The surface that this antibody covers is a mostly greasy patch on the target, a conserved domain protein from Acidobacteriaceae. One helix, neighbouring strands and a loop build it. Phenylalanine and leucine side chains dominate, with acidic and basic groups around them.

Target sequence: MAIRLMEAWALLLYFDCLMRFGNFEKLYAAVRSCPRRQSSHADLDALCRAMDLACVFYFKRVLCLQRSAATAVMFRRQGYAADLVIGVQLLPFYSHAWVECNGRVVNDRPYVRDKFQVLERC

Starting binder, heavy chain (HC) and light chain (LC): VH: QVQLVQSGAEVKKPGASVKVSCRASGYNIKYYAMHWVRQAPGQGLEWMGWSLAAAGVTNYTQKFQGRVTLTTDTSINTAYMELSRLRPDDTAVYYCARSTGPFNPFGGLDPWGQGTLVTVSS VL: QSVLTQPPSASGSPGQSVTISCTGTSNNIGGYDYVSWYQHHPGKAPKLMIYEVSKRPSGVPDRFSGSKSGNTASLTVSGLQAEDEADYYCNSAAEGDTVVFGGGTKLTVL

Predicted structure:
């Protein structure tokens, strides 16, 4: 738990910095270039709980893109085939990001796939 | 360093079609909406439509429904506007312009291409 | 036949402030916070001055400001300078995922 919490928090900070000092394309490229490791060391539900807890202790509001990018990378470091998924609603414009693993939404409600039009996944 | 470079001026006869290209550099055209706007001599700016390649979505005014086609070739980072069944009152400068912010077609338009003069005369 | 109504002209002396209005309906300006303003000098491409009602892109002086109330958006140019003489267009997101422009305002610096 403590190691996973520290990893989750560090990833939240990393993507916060990419969003603040970079742009969407740099964040997206960072996630796309992250390889899936060959072995898993942690249960998926434990990883989700660690990320949820890291978000509670983060020093500012965690955005869905930040959280989902961090989650996708954390899952891949533990051997999971995780996708960062980006969906939108056009008018008024809202964007939302979540993570899917083996076709299942893992860090959000399952209905996000129906509510938003999926534009990209990596 | 974000730039949009349009194809050169065209002279067409009524009933013909024109296809104007807009080559983007400094960003990936797939993730940003592209707008097309025209200005007839002595007139104001007239919005024609937008396309978002990531979504496969296109929207345009009813005035141009059935005559305008907006396409994108992401492999060469280029957007196209084709206007068919040309009339003399289609004589105008045609601009492409990028919406700011990824995936959001309602951002500010920046940058603009240099414009393409299309002259339709009998 | 522009959807958004702008005055056809506006004027002011150097150093003064001028406000240009852009009036629409609840289906565009009144319903959404996606109003932009463009400066257009003849022979050049339009330049983005304000977006999302009041946001200023990098490189645009802070003497340009935007606001809206109800169905009317406003562009204010303070400290008028000679180079501000241009055509100014508003636009807005509109119902049906479309965009509409105003008819333009010719700003003259006296």
């Amino acid at each position: 738990m403590a190691i996973r919490l520290m990893e989750a928090w560090a990833l939240l900070l990393y993507f916060d910095c990419l969003m603040r000092f970079g742009n969407f394309e740099k964040l997206y490229a960072a996630v796309r270039s992250c390889p899936r490791r060959q072995s898993s060391h942690a249960d998926l539900d434990a990883l989700c709980r660690a990320m949820d807890l890291a978000c509670v202790f983060y020093f500012k509001r965690v955005l869905c893109l930040q959280r989902s990018a961090a989650t996708a990378v954390m899952f891949r470091r533990q051997g999971y085939a995780a996708d960062l998924v980006i969906g939108v609603q056009l008018l008024p414009f809202y964007s939302h990001a979540w993570v899917e693993c083996n076709g299942r939404v893992v860090n959000d409600r399952p209905y996000v796939r129906d509510k938003f039009q999926v534009l990209e996944r990596c | 360093q974000v730039q949009l470079v349009q194809s050169g001026a065209e002279v067409k006869k009524p009933g013909a079609s024109v296809k104007v290209s807009c080559r983007a550099s400094g960003y990936n055209i797939k993730y940003y909406a592209m707008h097309w706007v025209r200005q007839a001599p002595g007139q104001g700016l007239e919005w024609m439509g937008w396309s978002l390649a990531a979504a496969g979505v296109t929207n345009y005014t009813q005035k141009f429904q059935g005559r305008v086609t907006l396409t994108t070739d992401t492999s060469i980072n280029t957007a196209y506007m084709e206007l068919s069944r040309l009339r003399p009152d289609d004589t105008a400068v045609y601009y492409c312009a990028r919406s700011t912010g990824p995936f959001n077609p309602f951002g500010g338009l920046d940058p603009w291409g240099q414009g393409t003069l299309v002259t339709v005369s009998s | 036949q522009s959807v958004l109504t702008q005055p056809p002209s506006a004027s002011g002396s150097p150093g003064q402030s001028v406000t240009i209005s852009c009036t629409g309906t609840s289906n565009n300006i009144g319903g959404y916070d996606y109003v932009s303003w463009y400066q257009h000098h003849p022979g050049k491409a339009p330049k983005l001055m304000i977006y999302e009602v009041s946001k200023r892109p990098s490189g645009v002086p802070d003497r340009f400001s935007g606001s809206k109330s109800g169905n009317t958006a406003s562009l204010t140019v303070s400290g008028l300078q000679a180079e501000d003489e241009a055509d100014y267009y508003c636009n807005s997101a509109a119902e049906g995922d479309t965009v509409v422009f105003g008819g333009g305002t010719k700003l003259t610096v006296l």

Numbering runs sequentially along each chain. The structures come from prediction, and the binding outcomes are computed from those predicted interfaces; nothing here is measured.

On the target, Phe24, Glu25, Tyr28 and Arg32 lie on the helix, Ile86, Leu119 and Glu120 on strands, and Leu90, Leu91, Pro92 and Phe93 in the loop. In the starting model, the third HC loop covers much of this patch: HC Phe103 reaches Phe24, Ile86, Phe93, Leu119 and Glu120, while HC Phe106 rests on Leu90 and Leu91. The first HC loop faces the helix and Glu120, and the LC covers the leucine loop. This is the first working design.

## Trial 1: HC positions 27 and 103, LC position 32

Is HC Y27F + HC F103W + LC Y32D likely to make the binder stickier toward the target? HC Tyr27, in the first loop, only grazes target Glu25. HC Phe103 sits at the centre of the greasy patch, and LC Tyr32 lies against target Leu91.

Prediction: No, likely much less sticky. The working design stays as it is. The model finds no dependable placement for the variant, so there are no new contacts to read. One possible factor is the negative charge of LC Asp32 near a greasy leucine, but the three mutations cannot be separated.

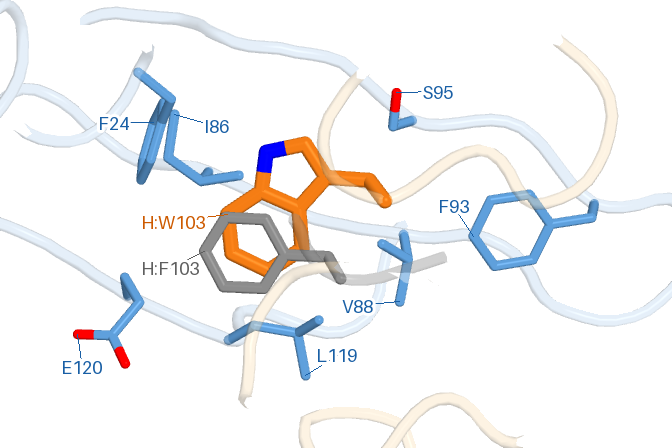
HC F103W, with the old side chain gray, the new one orange and target residues, including Phe24, Ile86, Phe93 and Leu119, blue. Here and below, any dashes link polar atoms that lie close in one sampled model; a bond that most other predictions lack is treated as absent in the text.

## Trial 2: HC position 102, LC position 97

What is the expected binding outcome of HC P102F + LC D97F relative to the working design? HC Pro102, in the third loop, touches target Phe24. LC Asp97, in the third LC loop, touches target Leu90.

Prediction: Likely strongly impaired, so neither mutation is kept. Again the binder has no trustworthy docked position. Two greasy rings might be expected to suit a greasy patch; perhaps their bulk does not fit, though the contacts cannot show this.

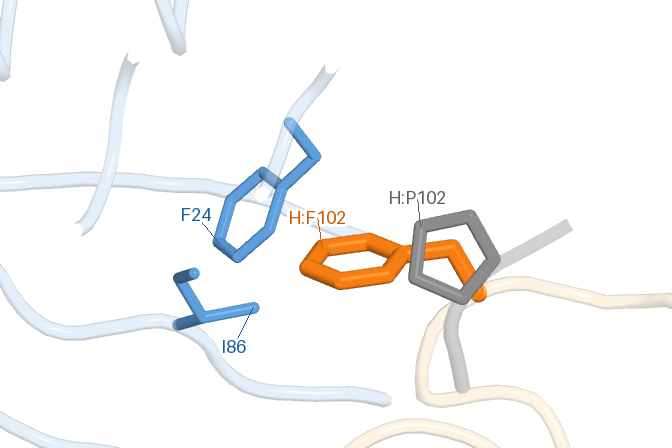
HC P102F beside target residues Phe24 and Ile86.

## Trial 3: HC positions 30 and 104

Would HC K30H + HC N104T hurt how this binder sticks to the target? HC Lys30, in the first loop, forms a salt bridge with target Glu120. HC Asn104, in the third loop, packs against target Phe93.

Prediction: No, likely no real effect. The working design is unchanged. HC His30 still reaches Glu120, now through a hydrogen bond, and HC Thr104 keeps its place against Phe93. The likely reason is that both positions hold on to their original partners.

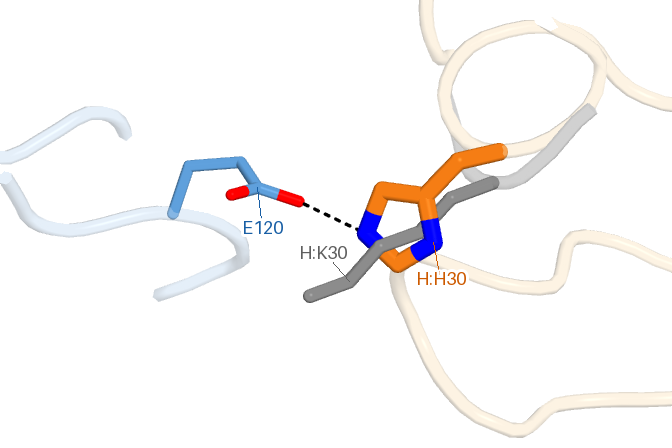
HC K30H beside target residue Glu120.

## Trial 4: HC position 103

Is HC F103I likely to make the binder stickier toward the target? HC Phe103 touches Phe24, Ile86, Phe93, Leu119 and Glu120 of the target, the widest reach of any binder residue here.

Prediction: No, likely less sticky, and the working design keeps its phenylalanine. The variant has no reliably modelled contacts. Isoleucine is greasy too, but smaller and without a ring, so it probably fills this central spot less well. As the only mutation, it carries the whole predicted loss.

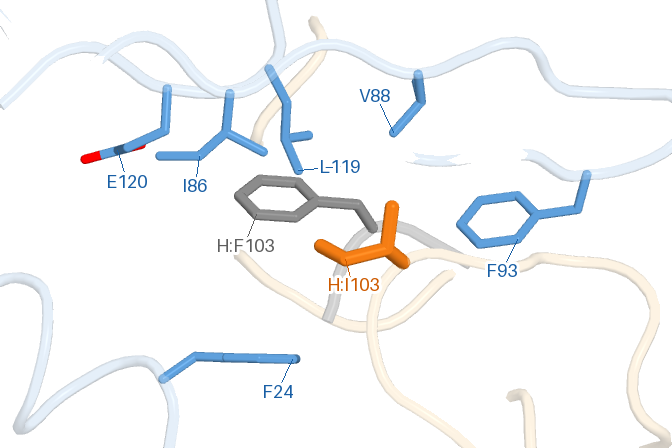
HC F103I among target residues Phe24, Ile86, Phe93, Leu119 and Glu120.

## Trial 5: HC positions 31, 103 and 106

What is the expected binding outcome of HC Y31F + HC F103Q + HC F106H relative to the working design? HC Tyr31 packs on target Tyr28 and Glu120 and hydrogen-bonds to Arg32. HC Phe103 fills the central patch, and HC Phe106 covers Leu90 and Leu91.

Prediction: Likely strongly impaired; all three mutations are dropped. The modelled complex is too uncertain to give contacts. Placing polar glutamine and histidine where greasy rings sat is a plausible cause, but the trial does not isolate either one, or HC Y31F.

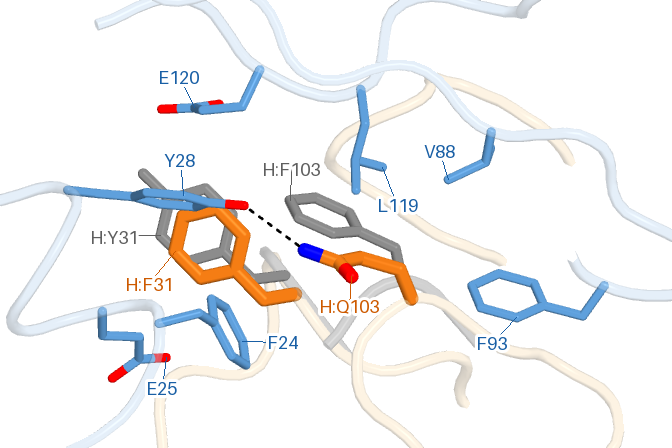
HC Y31F and HC F103Q near target residues Phe24, Glu25, Tyr28, Leu119 and Glu120.

## Trial 6: HC position 105

Would HC P105Y hurt how this binder sticks to the target? HC Pro105, in the third loop, packs on target Leu90.

Prediction: No, it should help, actually. The mutation is carried forward into a new working design. HC Tyr105 now lies on Phe93, and the whole pose shifts. HC Tyr32 gains packing on Phe24 and a side-chain hydrogen bond to its backbone, while HC Trp50 moves onto Phe93. In exchange, HC Phe103 and HC Asn104 leave Phe93, and HC Phe106 leaves Leu91. With contacts both won and lost, the list does not fully explain the gain.

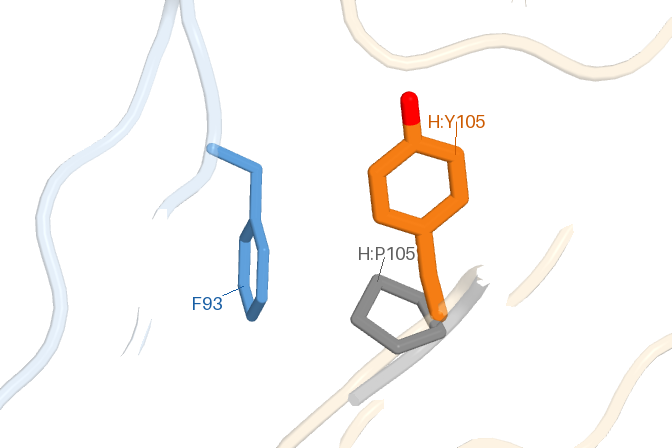
HC P105Y beside target residue Phe93, with the old binder laid onto the new pose.

## Trial 7: HC positions 54, 102 and 105

Is HC A54K + HC P102Y + HC Y105P likely to make the binder stickier toward the target? HC Ala54, in the second loop, only brushes target Leu119. HC Pro102 touches Phe24, and HC Tyr105 packs on Phe93.

Prediction: Yes, likely stickier, and all three mutations enter the working design. HC Lys54 lies against Glu120. HC Tyr102 packs on Phe24 and Glu25 and hydrogen-bonds to Glu25. HC Pro105 touches both Leu90 and Phe93. The pose shifts again: HC Trp50 and HC Phe106 return to Leu90 and HC Asn104 to Phe93, while HC Tyr32 loses its contacts with Phe24. New polar and charged partners for two target acids may contribute, but the credit is shared.

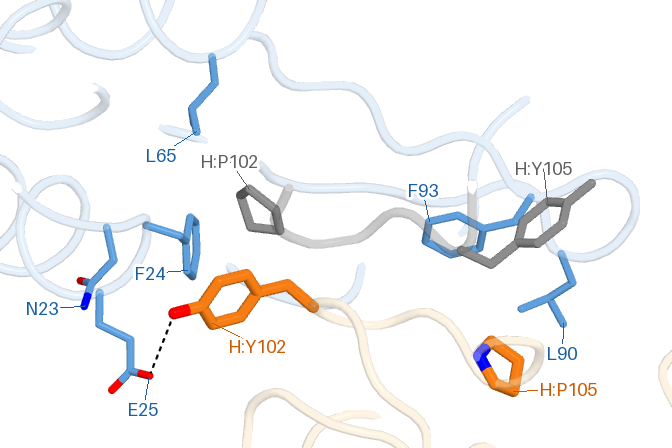
HC P102Y and HC Y105P near target residues Phe24, Glu25, Leu90 and Phe93.

## Trial 8: HC positions 102 and 105, LC position 34

What is the expected binding outcome of HC Y102Q + HC P105K + LC Y34H relative to the working design? HC Tyr102 holds Phe24 and Glu25, and HC Pro105 touches Leu90 and Phe93. LC Tyr34, in the first LC loop, packs on Leu91 and Pro92 and hydrogen-bonds to the backbone of Phe93.

Prediction: Likely strongly impaired, so the working design stands. No contact of the variant can be modelled with confidence. All three replacements are more polar or charged than the greasy surroundings favour, which may be the reason; their separate shares are unknown.

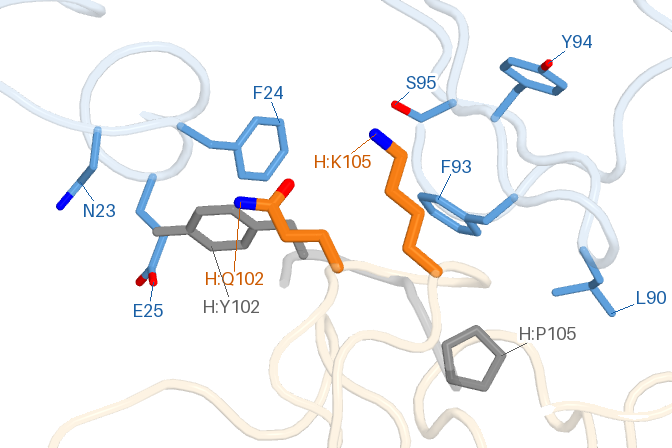
HC Y102Q and HC P105K near target residues Phe24, Glu25, Leu90 and Phe93, with the variant laid onto the earlier pose.

## Trial 9: HC positions 102, 104 and 106

Would HC Y102F + HC N104T + HC F106L hurt how this binder sticks to the target? HC Tyr102 packs on Phe24 and Glu25 and hydrogen-bonds to Glu25. HC Asn104 lies on Phe93, and HC Phe106 on Leu90 and Leu91.

Prediction: Yes, it's predicted to hurt, and badly. Nothing is carried forward. The variant's position on the target is unresolved. HC Y102F removes the hydroxyl and HC F106L removes a ring, either of which could matter, but the result belongs to the trio.

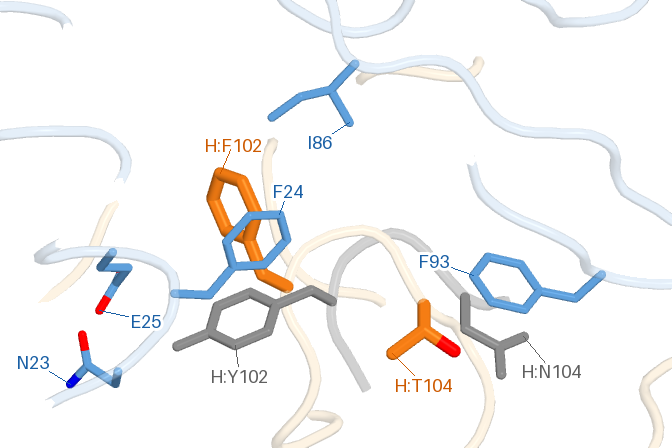
HC Y102F and HC N104T near target residues Phe24, Glu25, Ile86 and Phe93.

## Trial 10: HC positions 54 and 106, LC position 94

Is HC K54H + HC F106M + LC A94M likely to make the binder stickier toward the target? HC Lys54 packs on Glu120, and HC Phe106 on Leu90 and Leu91. LC Ala94, in the third LC loop, has only a glancing contact with Leu91.

Prediction: No, likely less sticky; the working design remains. HC His54 still packs on Glu120, and LC Met94 adds little at Leu91. HC Met106 keeps Leu91 but loses Leu90, and HC Tyr102 loses its hydrogen bond to Glu25. The thinner cover over the leucines is a likely part of the loss.

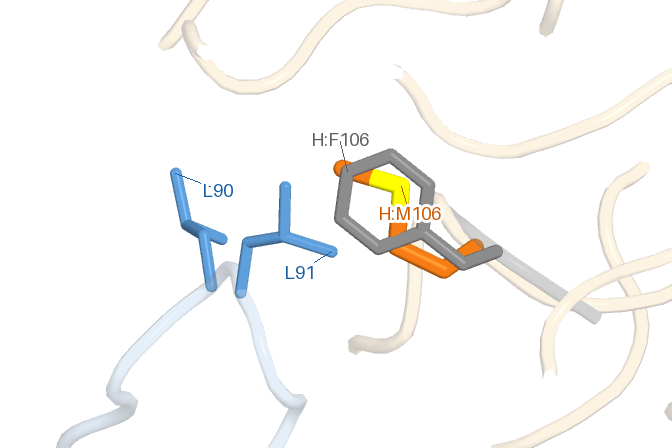
HC F106M beside target residues Leu90 and Leu91.

## Trial 11: HC positions 52, 102 and 106

What is the expected binding outcome of HC L52K + HC Y102F + HC F106I relative to the working design? HC Leu52, in the second loop, packs on target Leu119. HC Tyr102 holds Phe24 and Glu25, and HC Phe106 covers Leu90 and Leu91.

Prediction: Likely strongly impaired, and the mutations are set aside. The model offers no clear binding position. A charged lysine in place of a leucine that faces another leucine is a poor match on general grounds, though the other two mutations may share the blame.

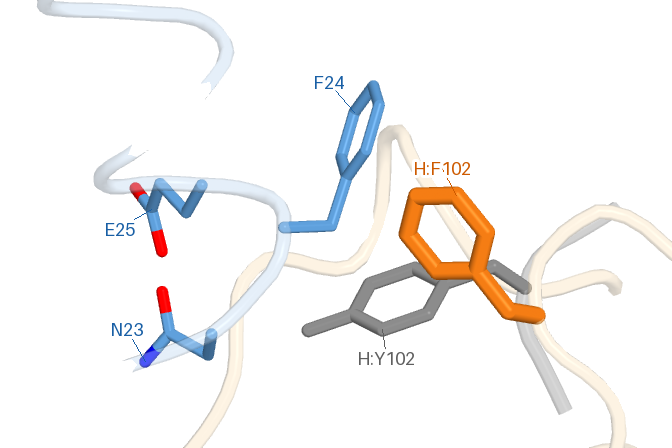
HC Y102F near target residues Asn23, Phe24 and Glu25.

## Trial 12: HC position 105

Would HC P105G hurt how this binder sticks to the target? HC Pro105 packs on target Leu90 and Phe93.

Prediction: Yes, it's predicted to hurt a great deal, so the proline stays. HC Gly105 has only a faint contact with Phe93. HC Trp50 lets go of Leu90, and HC Tyr102 loses its hydrogen bond to Glu25. New packing by HC Lys54 on Leu119 and HC Val57 on Leu90 does not make up for this. Glycine has no side chain to cover the loop, which probably accounts for much of the loss.

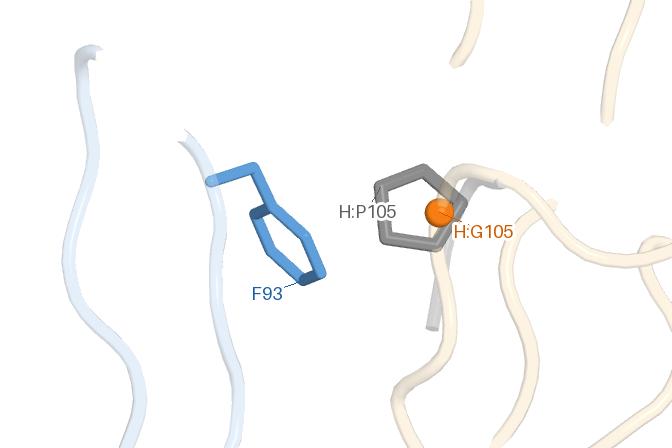
HC P105G beside target residue Phe93, with the old binder laid onto the new pose.

## Trial 13: HC positions 103 and 106, LC position 94

Is HC F103W + HC F106L + LC A94G likely to make the binder stickier toward the target? HC Phe103 now touches Phe24, Ile86, Leu119 and Glu120. HC Phe106 packs on Leu90 and Leu91, and LC Ala94 lightly meets Leu91.

Prediction: No, likely much less sticky, and the working design holds. The placement is too doubtful to list contacts. Tryptophan is larger than phenylalanine and may crowd the central spot, but its effect is not isolated here.

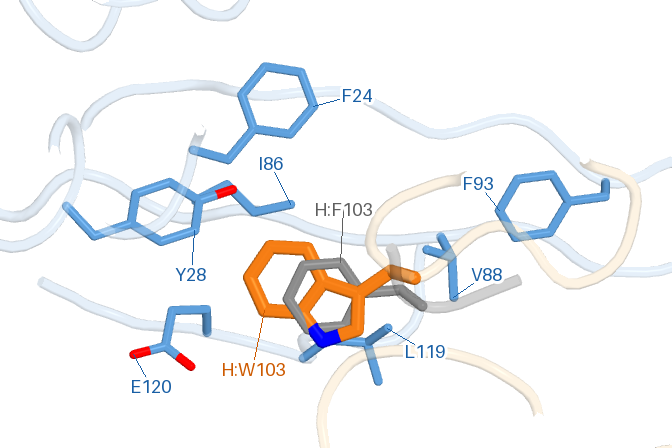
HC F103W among target residues Phe24, Ile86, Leu119 and Glu120.

## Trial 14: HC positions 102 and 103

What is the expected binding outcome of HC Y102P + HC F103K relative to the working design? HC Tyr102 packs on Phe24 and Glu25, with a hydrogen bond to Glu25. HC Phe103 covers Phe24, Ile86, Leu119 and Glu120.

Prediction: Likely strongly impaired; neither mutation is kept. No settled pose emerges. Proline occupied position 102 in the starting design, so a charged lysine at the greasy centre is the likelier problem, though the pair is not split.

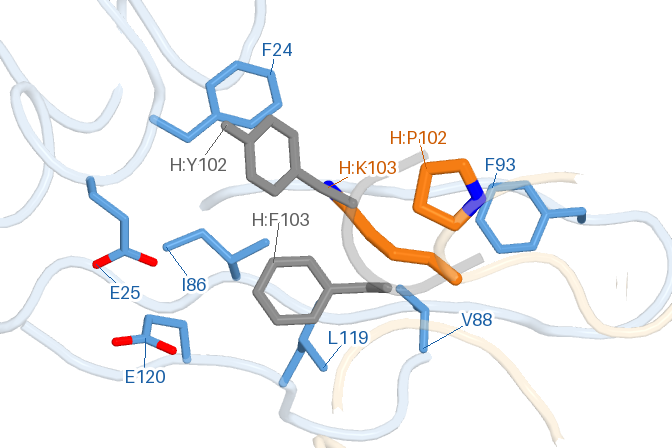
HC Y102P and HC F103K near target residues Phe24, Glu25, Ile86, Leu119 and Glu120.

## Trial 15: HC position 31

Would HC Y31L hurt how this binder sticks to the target? HC Tyr31, in the first loop, now packs on target Phe24, Glu25 and Glu120.

Prediction: Yes, it's predicted to hurt severely, and the tyrosine stays. HC Leu31 keeps Phe24 and Glu25 but loses Glu120, and HC Tyr102 loses its hydrogen bond to Glu25. Losing the aromatic ring is the likely reason, since this is the only mutation.

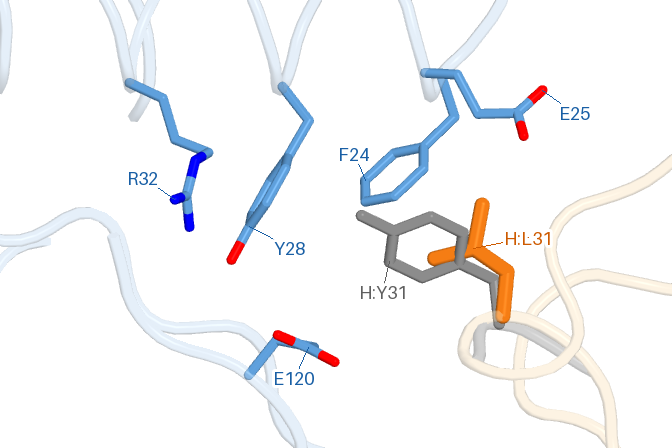
HC Y31L near target residues Phe24, Glu25, Tyr28 and Glu120.

## Trial 16: HC positions 31 and 50

Is HC Y31F + HC W50T likely to make the binder stickier toward the target? HC Tyr31 packs on Phe24, Glu25 and Glu120. HC Trp50, at the second loop, packs on Leu90.

Prediction: Yes, likely stickier, and both mutations join the working design. HC Phe31 packs on Phe24, Glu25 and Tyr28, while HC Thr50 has no lasting contact. HC Lys30 gains a hydrogen bond to Tyr28, and HC Val57 now packs on Gln117 and Leu119. Phenylalanine keeps the ring at position 31, which may help, but the pair shares the credit.

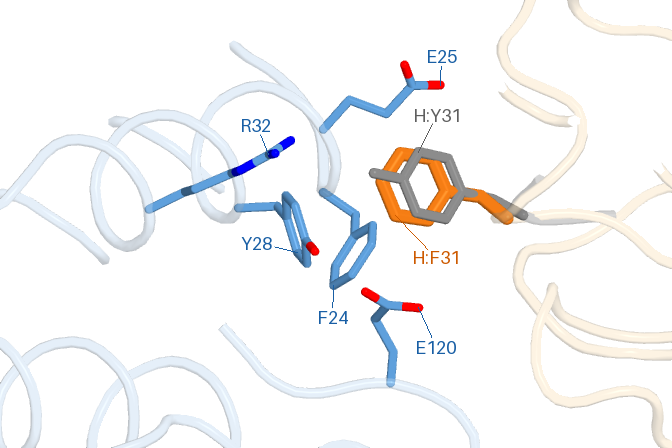
HC Y31F near target residues Phe24, Glu25, Tyr28 and Glu120.

## The final design

The last working design is the overall best, predicted to be far better than the start. It differs from it by HC Y31F + HC W50T + HC A54K + HC P102Y.

VH: QVQLVQSGAEVKKPGASVKVSCRASGYNIKFYAMHWVRQAPGQGLEWMGTSLAKAGVTNYTQKFQGRVTLTTDTSINTAYMELSRLRPDDTAVYYCARSTGYFNPFGGLDPWGQGTLVTVSS VL: QSVLTQPPSASGSPGQSVTISCTGTSNNIGGYDYVSWYQHHPGKAPKLMIYEVSKRPSGVPDRFSGSKSGNTASLTVSGLQAEDEADYYCNSAAEGDTVVFGGGTKLTVL

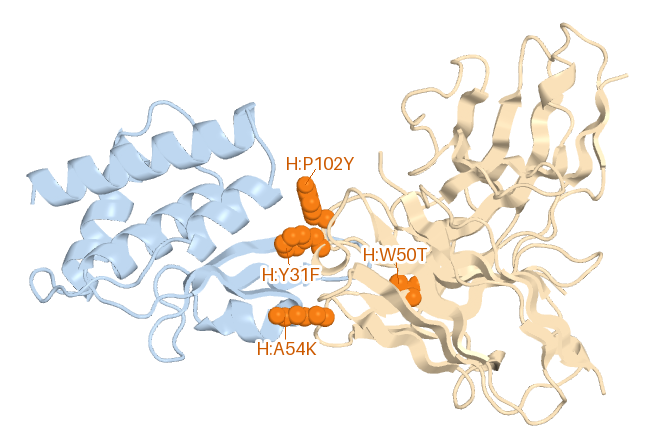
The whole final complex, target pale blue and binder pale orange, with the side chains that differ from the start as orange spheres.

## What this target wants from a binder

The predictions favor a greasy, ring-rich centre. HC Phe103 is the clearest case: isoleucine alone weakens the design, and tryptophan, glutamine and lysine appear only in losing groups. HC Phe106 suits the leucine loop; histidine, leucine, methionine and isoleucine all lose there, though always in company.

At HC position 31, facing the helix, the predictions favor an aromatic ring. Leucine alone loses heavily, while phenylalanine succeeds in one group and fails in another. HC position 105 needs a side chain with some body: proline and tyrosine both feature in gains, and glycine alone is costly.

HC Tyr102 looks useful against Phe24 and Glu25, but its hydrogen bond is absent from the final interface, so packing may matter more. Near Glu120, a basic residue at HC position 30 fits, and histidine seems to serve about as well as lysine. HC Trp50 appears dispensable, at least alongside HC Phe31.

LC Tyr32, LC Tyr34 and LC Asp97 cover the leucine loop. Changes to them occur only in losing groups, so keeping them is the cautious choice. Above all, the predictions advise against putting charged or strongly polar side chains on the greasy centre, or trimming the residues that cover it.